# Side-chain replacements in a nanobody against a Gfo/Idh/MocA family oxidoreductase

The target was a cyanobacterial oxidoreductase of the Gfo/Idh/MocA family, possibly a single domain of the protein.

Target sequence: MSVGYSTAITGRNQLDPIPVGVIGVGNMGQHHTRVLSMLKDVELVGVADVNVERGLDTASKYRVRFFEDYRDLLPLVDAVCIAVPTRLHYPVGMACLQAGVHVLIEKPIAASISEAELLVNAAADYQRILQVGHIERFN

Starting nanobody: QVQLVESGGGLVQAGGSLRLSCAASGILARFGIVAWYRQDPGKQRALVARIRKAGRTDYDDSVKGRFTISRDNAKNTVHLQMNSLKPEDTAVYYCNARDTILRTEYWGQGTQVTVSS

Predicted structure:
């Protein structure tokens, strides 16, 4: 027997925006942050960067939370954009996938072919999206 | 496939308490929203409580202050603590998990809660 949600006038069954974050707010990470802040179906929860000054500045500009340690952001979001330096794509990407978070990662996927293969396999094993490249509008 | 298995239902006198549990066969953390629904005889399933990854909760007005939803992603479990139970809480209770990105949804098979007067 199929039972749908009650969509009463109160709206308590309405879908909430998808909580997302950005890890690494250098040039590309700031671009991702800007785009995500404009999407109505997305709640930009915060940004993470080991560079505290840049991270705080970006978080303040978009009125979101700042996390020096991206692992503190992961429990709060359903998806992240990873724009850290390439050498960190593998450890950061793996941690995000293991935390059950969907990943958009800047190209290249990783610093080596073997690390890239491990990430792709992990995304499949954890049933998470691993998408490479710039944010494309989900239209 | 993810399986959700409810337990903890049963017969209880009005004013009593029950704790429902839902065990997930996979990684619960992948689901942005986990919830309890209930279905009264002859009615559609209705949301009772839901909880997001960050702990934000929403409750139906009829259960606020009496029911508490919680999730433990490390143990892959969701709970519904039901206090001050009333006969009108009698229903089949279902665990629900939703991946907000993939838009996939999983349901348990339900557990009966019966509150006698």
């Amino acid at each position: 027997m199929s039972v749908g949600y009650s969509t009463a006038i109160t709206g308590r069954n309405q879908l909430d925006p998808i909580p997302v974050g950005v890890i690494g707010v250098g040039n590309m990470g700031q671009h991702h942050t800007r785009v995500l802040s404009m999407l109505k179906d997305v709640e930009l929860v915060g940004v993470a960067d080991v560079n505290v000054e840049r991270g705080l500045d970006t978080a303040s500009k978009y009125r979101v939370r700042f996390f020096e340690d991206y692992r503190d952001l992961l429990p709060l979001v359903d998806a992240v954009c990873i724009a850290v330096p390439t050498r960190l794509h593998y450890p950061v990407g793996m941690a995000c996938l293991q935390a059950g978070v969907h990943v958009l990662i800047e190209k290249p996927i990783a610093a080596s072919i073997s690390e890239a293969e491990l990430l792709v396999n992990a995304a499949a094993d954890y049933q998470r999206i691993l998408q490479v490249g710039h944010i494309e509008r989900f239209n | 496939q993810v399986q959700l298995v409810e337990s903890g239902g049963g017969l209880v006198q009005a004013g009593g308490s029950l704790r429902l549990s839902c065990a997930a066969s996979g990684i619960l953390a992948r689901f942005g929203i986990v919830a309890w629904y209930r279905q009264d005889p002859g009615k559609q399933r209705a949301l009772v409580a839901r909880i997001r990854k960050a702990g934000r909760t929403d409750y139906d007005d009829s259960v606020k202050g009496r029911f508490t939803i919680s999730r433990d992603n490390a143990k892959n479990t969701v709970h519904l603590q039901m206090n001050s139970l009333k006969p009108e809480d009698t229903a089949v209770y279902y665990c629900n998990a939703r991946d907000t990105i993939l838009r996939t949804e999983y349901w348990g098979q339900g557990t009966q809660v019966t509150v006698s007067s």

The site combined charged loop residues (D16, D78, R128) with strand residues (I18, H102, I129) and helix residues (L76, Y126). The nanobody's CDR1 initially lay against target Y126 to R128, its basic CDR2 faced D16 and D78, and its CDR3 covered I18, H102 and I129. Numbering is sequential along each chain and follows no antibody scheme. All structures and outcomes were computed, and none was tested experimentally.

## R52H/E105Y

R52H/E105Y ranked far lower than the starting nanobody, which remained the working design. Binder R52 had formed a salt bridge with target D16, whereas E105 only grazed target Y5. The variant could not be placed reliably, possibly because a mostly neutral histidine cannot sustain that bridge.

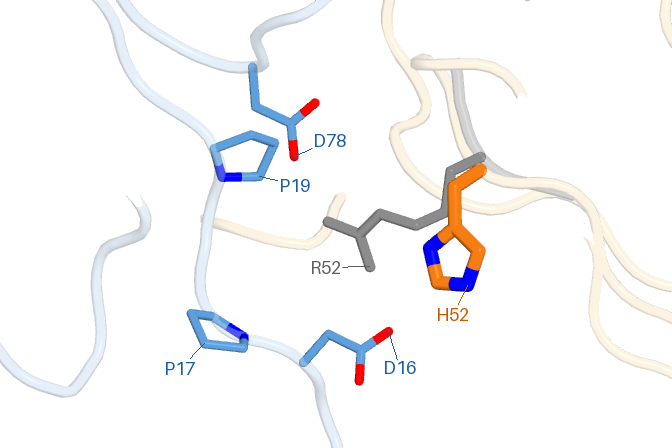
R52H overlaid on the earlier pose near target D16 and D78, with the old side chain gray, the new one orange and target residues blue. These views use one predicted model apiece and draw its polar contacts as dashes; a bond that most other predictions lack is treated as absent in the text.

## R50K/N96K

R50K/N96K was predicted to be harmless but brought no gain and was not retained. Although the pose shifted, lysine at CDR2 position 50 preserved the salt bridge to target D16, suggesting that either positive side chain could serve. CDR3 position 96 made no lasting contact before or after.

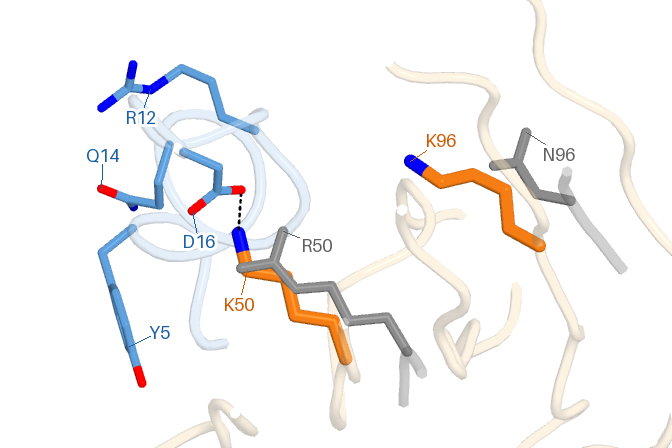
R50K/N96K with target Y5, R12, Q14 and D16.

## R52G/T100D

Predicted affinity was lower for R52G/T100D. Glycine gave up the bridge to target D16, and CDR3 position 100 exchanged a hydrogen bond to target D78 for a glancing contact with L15, perhaps through repulsion between the aspartates. The nanobody moved, and its I27 left target Y126.

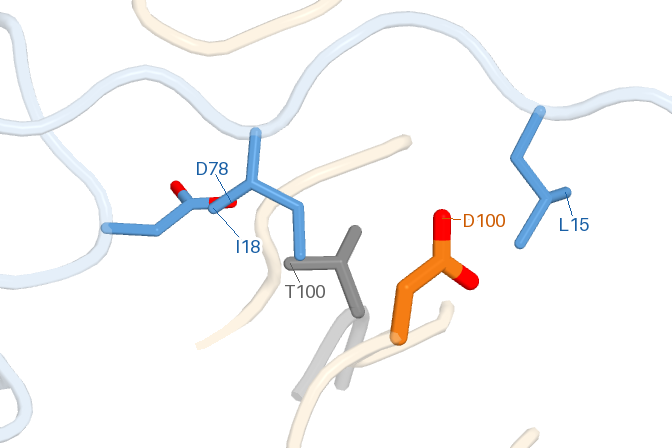
T100D with target L15, I18 and D78.

## R52G/R56W

The calculation strongly disfavored R52G/R56W. Both CDR2 arginines had paired with target D16, and no dependable pose emerged without them. Removing two positive charges beside an acidic residue was a plausible cause.

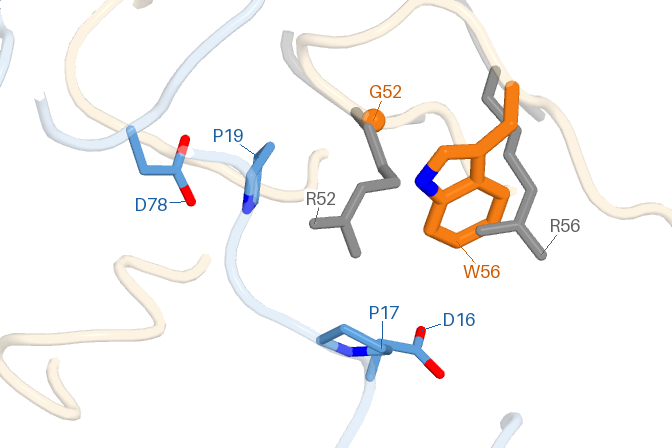
R52G/R56W with target D16, P17, P19 and D78.

## R52H/L102F

R52H/L102F was expected to be a much weaker binder, and its placement was uncertain. Besides removing an arginine partner of target D16, it put a bulkier ring where CDR3 L102 had rested against target H102 and I129. Every design lacking R52 had ranked lower, although none changed it alone.

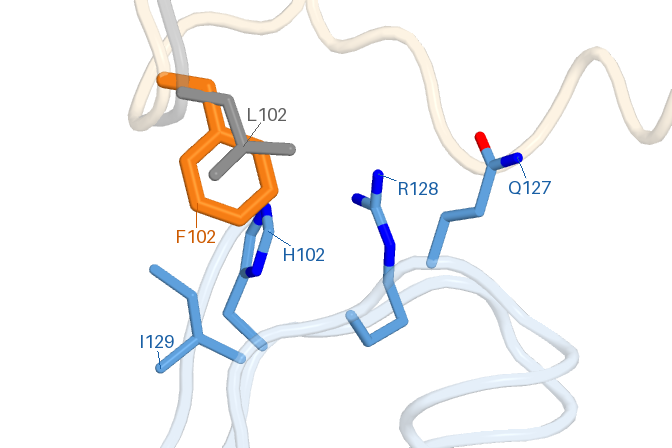
L102F overlaid on the earlier pose near target H102 and I129.

## D99Q/I101S

D99Q/I101S was predicted to be very harmful. In CDR3, D99 had made a hydrogen bond to target H102 and a salt bridge with R128, while I101 lay against I18, D78 and H102. No reliable pose was found, probably reflecting the combined loss of charge and nonpolar surface.

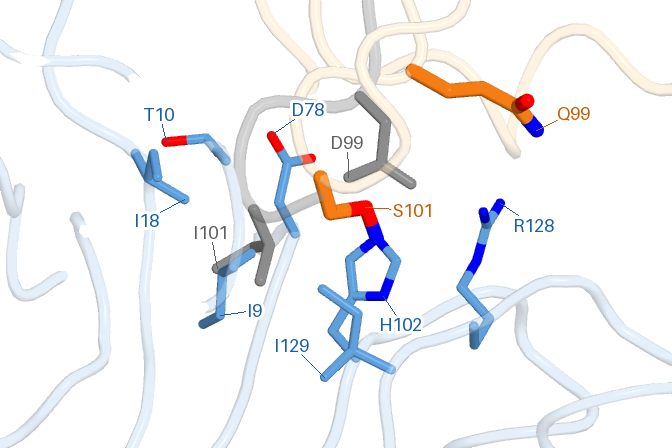
D99Q/I101S with target I18, D78, H102 and R128.

## R30N/I101V

R30N/I101V ranked higher and became the working design. CDR1 R30 had contacted target Q127 and R128, but held its positive charge close to that of R128. Asparagine kept the packing and backbone hydrogen bond with R128, gave up Q127, and gained hydrogen bonds to R128 and the Y126 backbone.

The smaller V101 still met target I18 and H102 but no longer D78, and binder K53 lost its salt bridge with D78 as the pose shifted. Relief of repulsion may have contributed to the gain, though the two replacements were not tested separately.

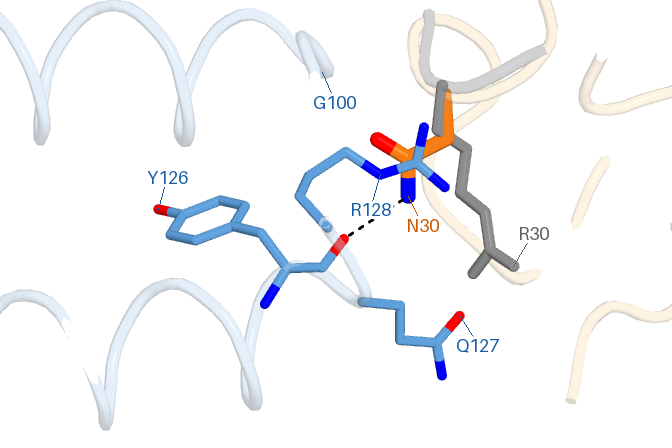
R30N with target G100, Y126, Q127 and R128.

## N30G/K53N

Predicted affinity fell far below that of the new working design with N30G/K53N. Glycine retained only the backbone hydrogen bond to target R128, and CDR2 position 53 switched its hydrogen bond from the target V77 backbone to D78. In the altered pose, binder R98 settled against target N13, apparently too little compensation.

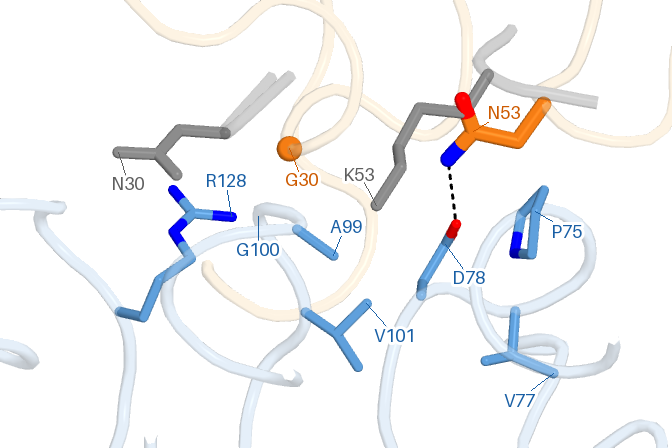
N30G/K53N with target V77, D78 and R128.

## N30D/L102F

N30D/L102F ranked far lower and yielded no trustworthy pose. Aspartate might seem suited to target R128, but it lacks the amide with which asparagine could donate a hydrogen bond to the Y126 backbone. Crowding of target H102 and I129 by phenylalanine was another possible cause.

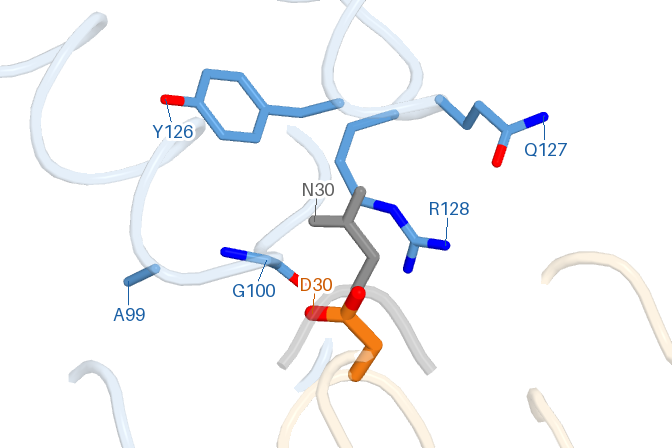
N30D with target Y126, Q127 and R128.

## N30E/R56I

N30E/R56I was heavily disfavored by the calculation. The longer, acidic E30 only brushed target Y126 and R128, and binder R52 moved from target D16 to E43 as the pose changed. Position 56 had no stable contact in either this or the working design, pointing tentatively to the lost N30 hydrogen bonds.

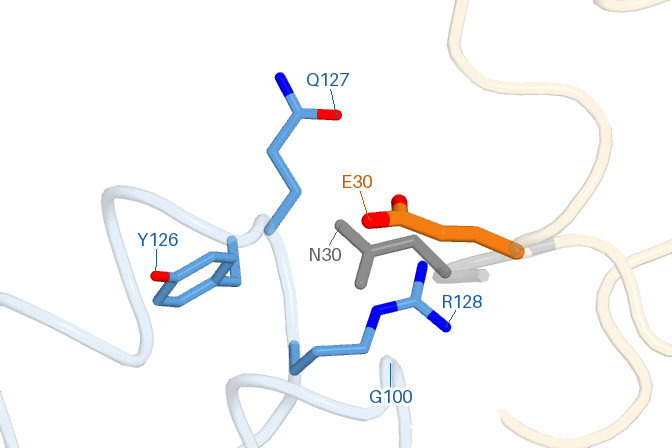
N30E with target G100, Y126, Q127 and R128.

## G32D/K53Q

A much weaker binder was expected from G32D/K53Q, for which the pose was unresolved. CDR1 G32 had lightly touched target D78, and K53 had bonded to the target V77 backbone. Adding an acid and removing a base near D78 probably worsened the charge match.

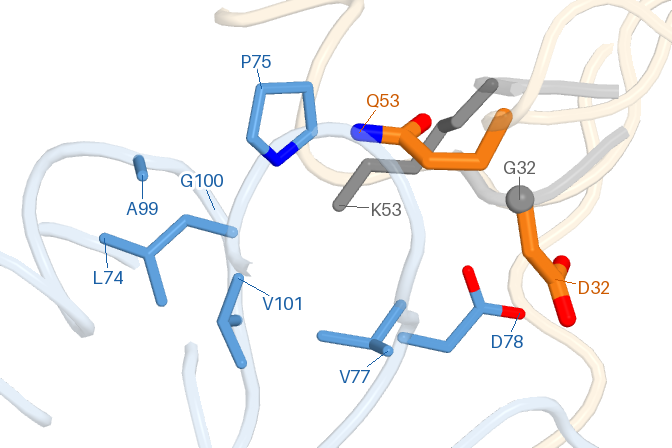
G32D/K53Q overlaid on the earlier pose near target V77, D78 and G100.

## N30D/K53L

N30D/K53L had far lower predicted affinity. The original side chains had hydrogen-bonded to the target backbone at Y126 and V77, and neither new one could act as a donor. Without a credible pose, this explanation remained an inference.

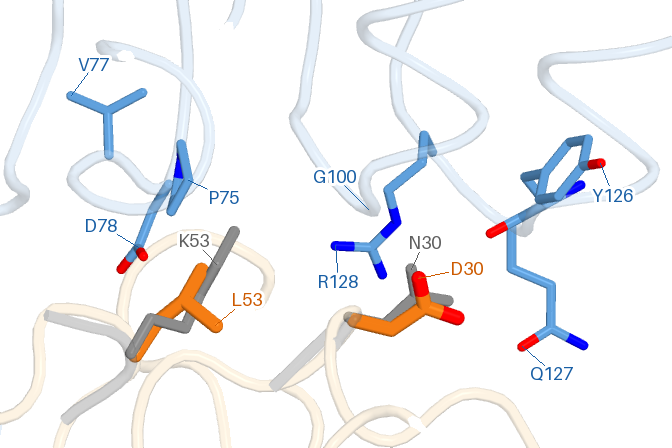
N30D/K53L overlaid on the earlier pose near target V77, D78, Y126 and R128.

## V101P/L102W

V101P/L102W was predicted to be severely harmful, and no convincing complex resulted. The two CDR3 residues had covered target I18, H102 and I129. Proline may have distorted the loop, and tryptophan may have been too large for that surface.

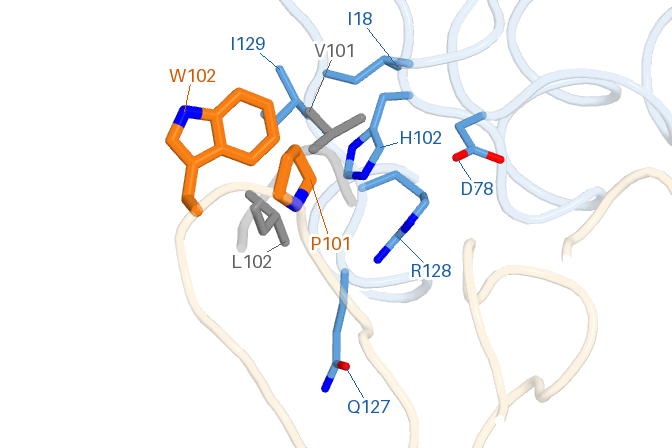
V101P/L102W overlaid on the earlier pose near target I18, H102 and I129.

## A54S/Y106N

The calculation favored A54S/Y106N, and both replacements entered the working design. CDR2 position 54 rested on target L76 as either alanine or serine, while CDR3 position 106 had no persistent contact in either form. These contacts did not explain the gain.

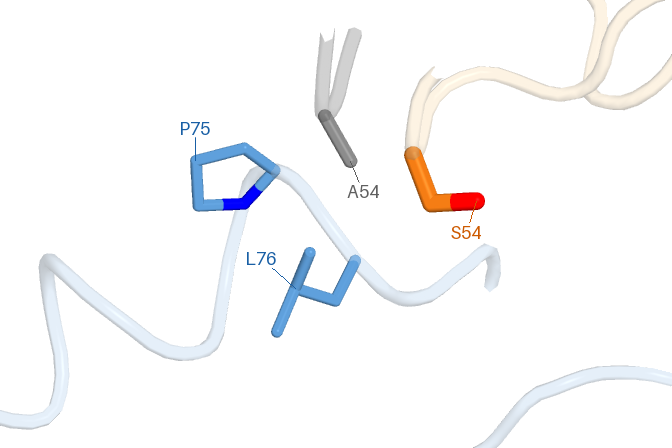
A54S with target P75 and L76.

## R56A/T100S

R56A/T100S ranked lower and was not adopted. In the updated working design, R56 formed a salt bridge with target E43, which alanine removed. The pose shifted, and binder K53 lost a hydrogen bond to the target G100 backbone. Because S100 kept the hydrogen bond to target D78, the missing arginine was the likelier cause.

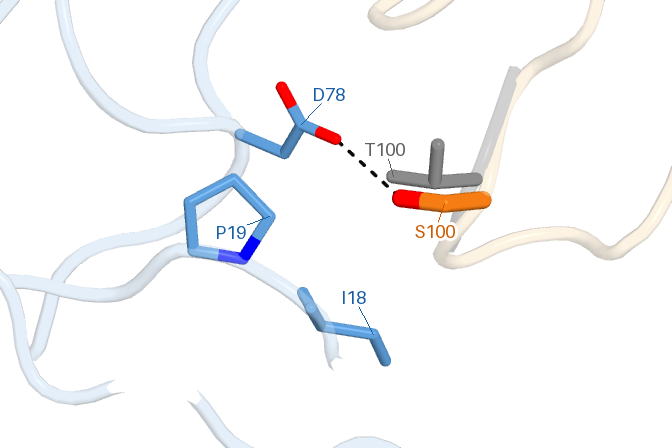
T100S with target I18, P19 and D78.

## R30N/A54S/I101V/Y106N

The best design carried R30N/A54S/I101V/Y106N. It ranked far higher than the starting nanobody, and its interface was predicted with moderate confidence.

Final sequence: QVQLVESGGGLVQAGGSLRLSCAASGILANFGIVAWYRQDPGKQRALVARIRKSGRTDYDDSVKGRFTISRDNAKNTVHLQMNSLKPEDTAVYYCNARDTVLRTENWGQGTQVTVSS

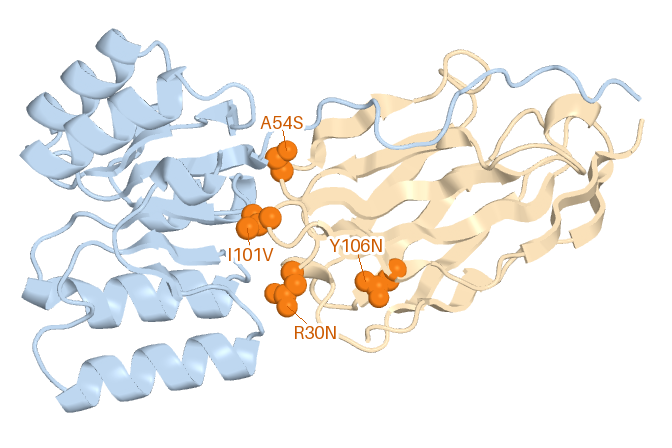
The whole final complex, with the target pale blue, the binder pale orange and the replaced side chains as orange spheres.

The predictions favored positive side chains facing the target's acids: binder R50, R52 and R98 at D16, and R56 at E43, with lysine tolerated at position 50. They also favored hydrogen-bond donors for the target backbone, with a neutral N30 at Y126 and K53 at V77 and G100. In CDR3, the preferred pattern was an acidic D99 for target R128 and H102, a hydroxyl at position 100 for D78, and modest aliphatic residues at 101 and 102 for I18, H102 and I129. A small residue at binder position 54 lay against target L76.

Since all replacements came in pairs, these single-position preferences were inferred. The calculation disfavored designs that removed positive charge from CDR2, placed acids at binder positions 30, 32 or 100, or put serine, proline or aromatic rings into the aliphatic pair at 101 and 102.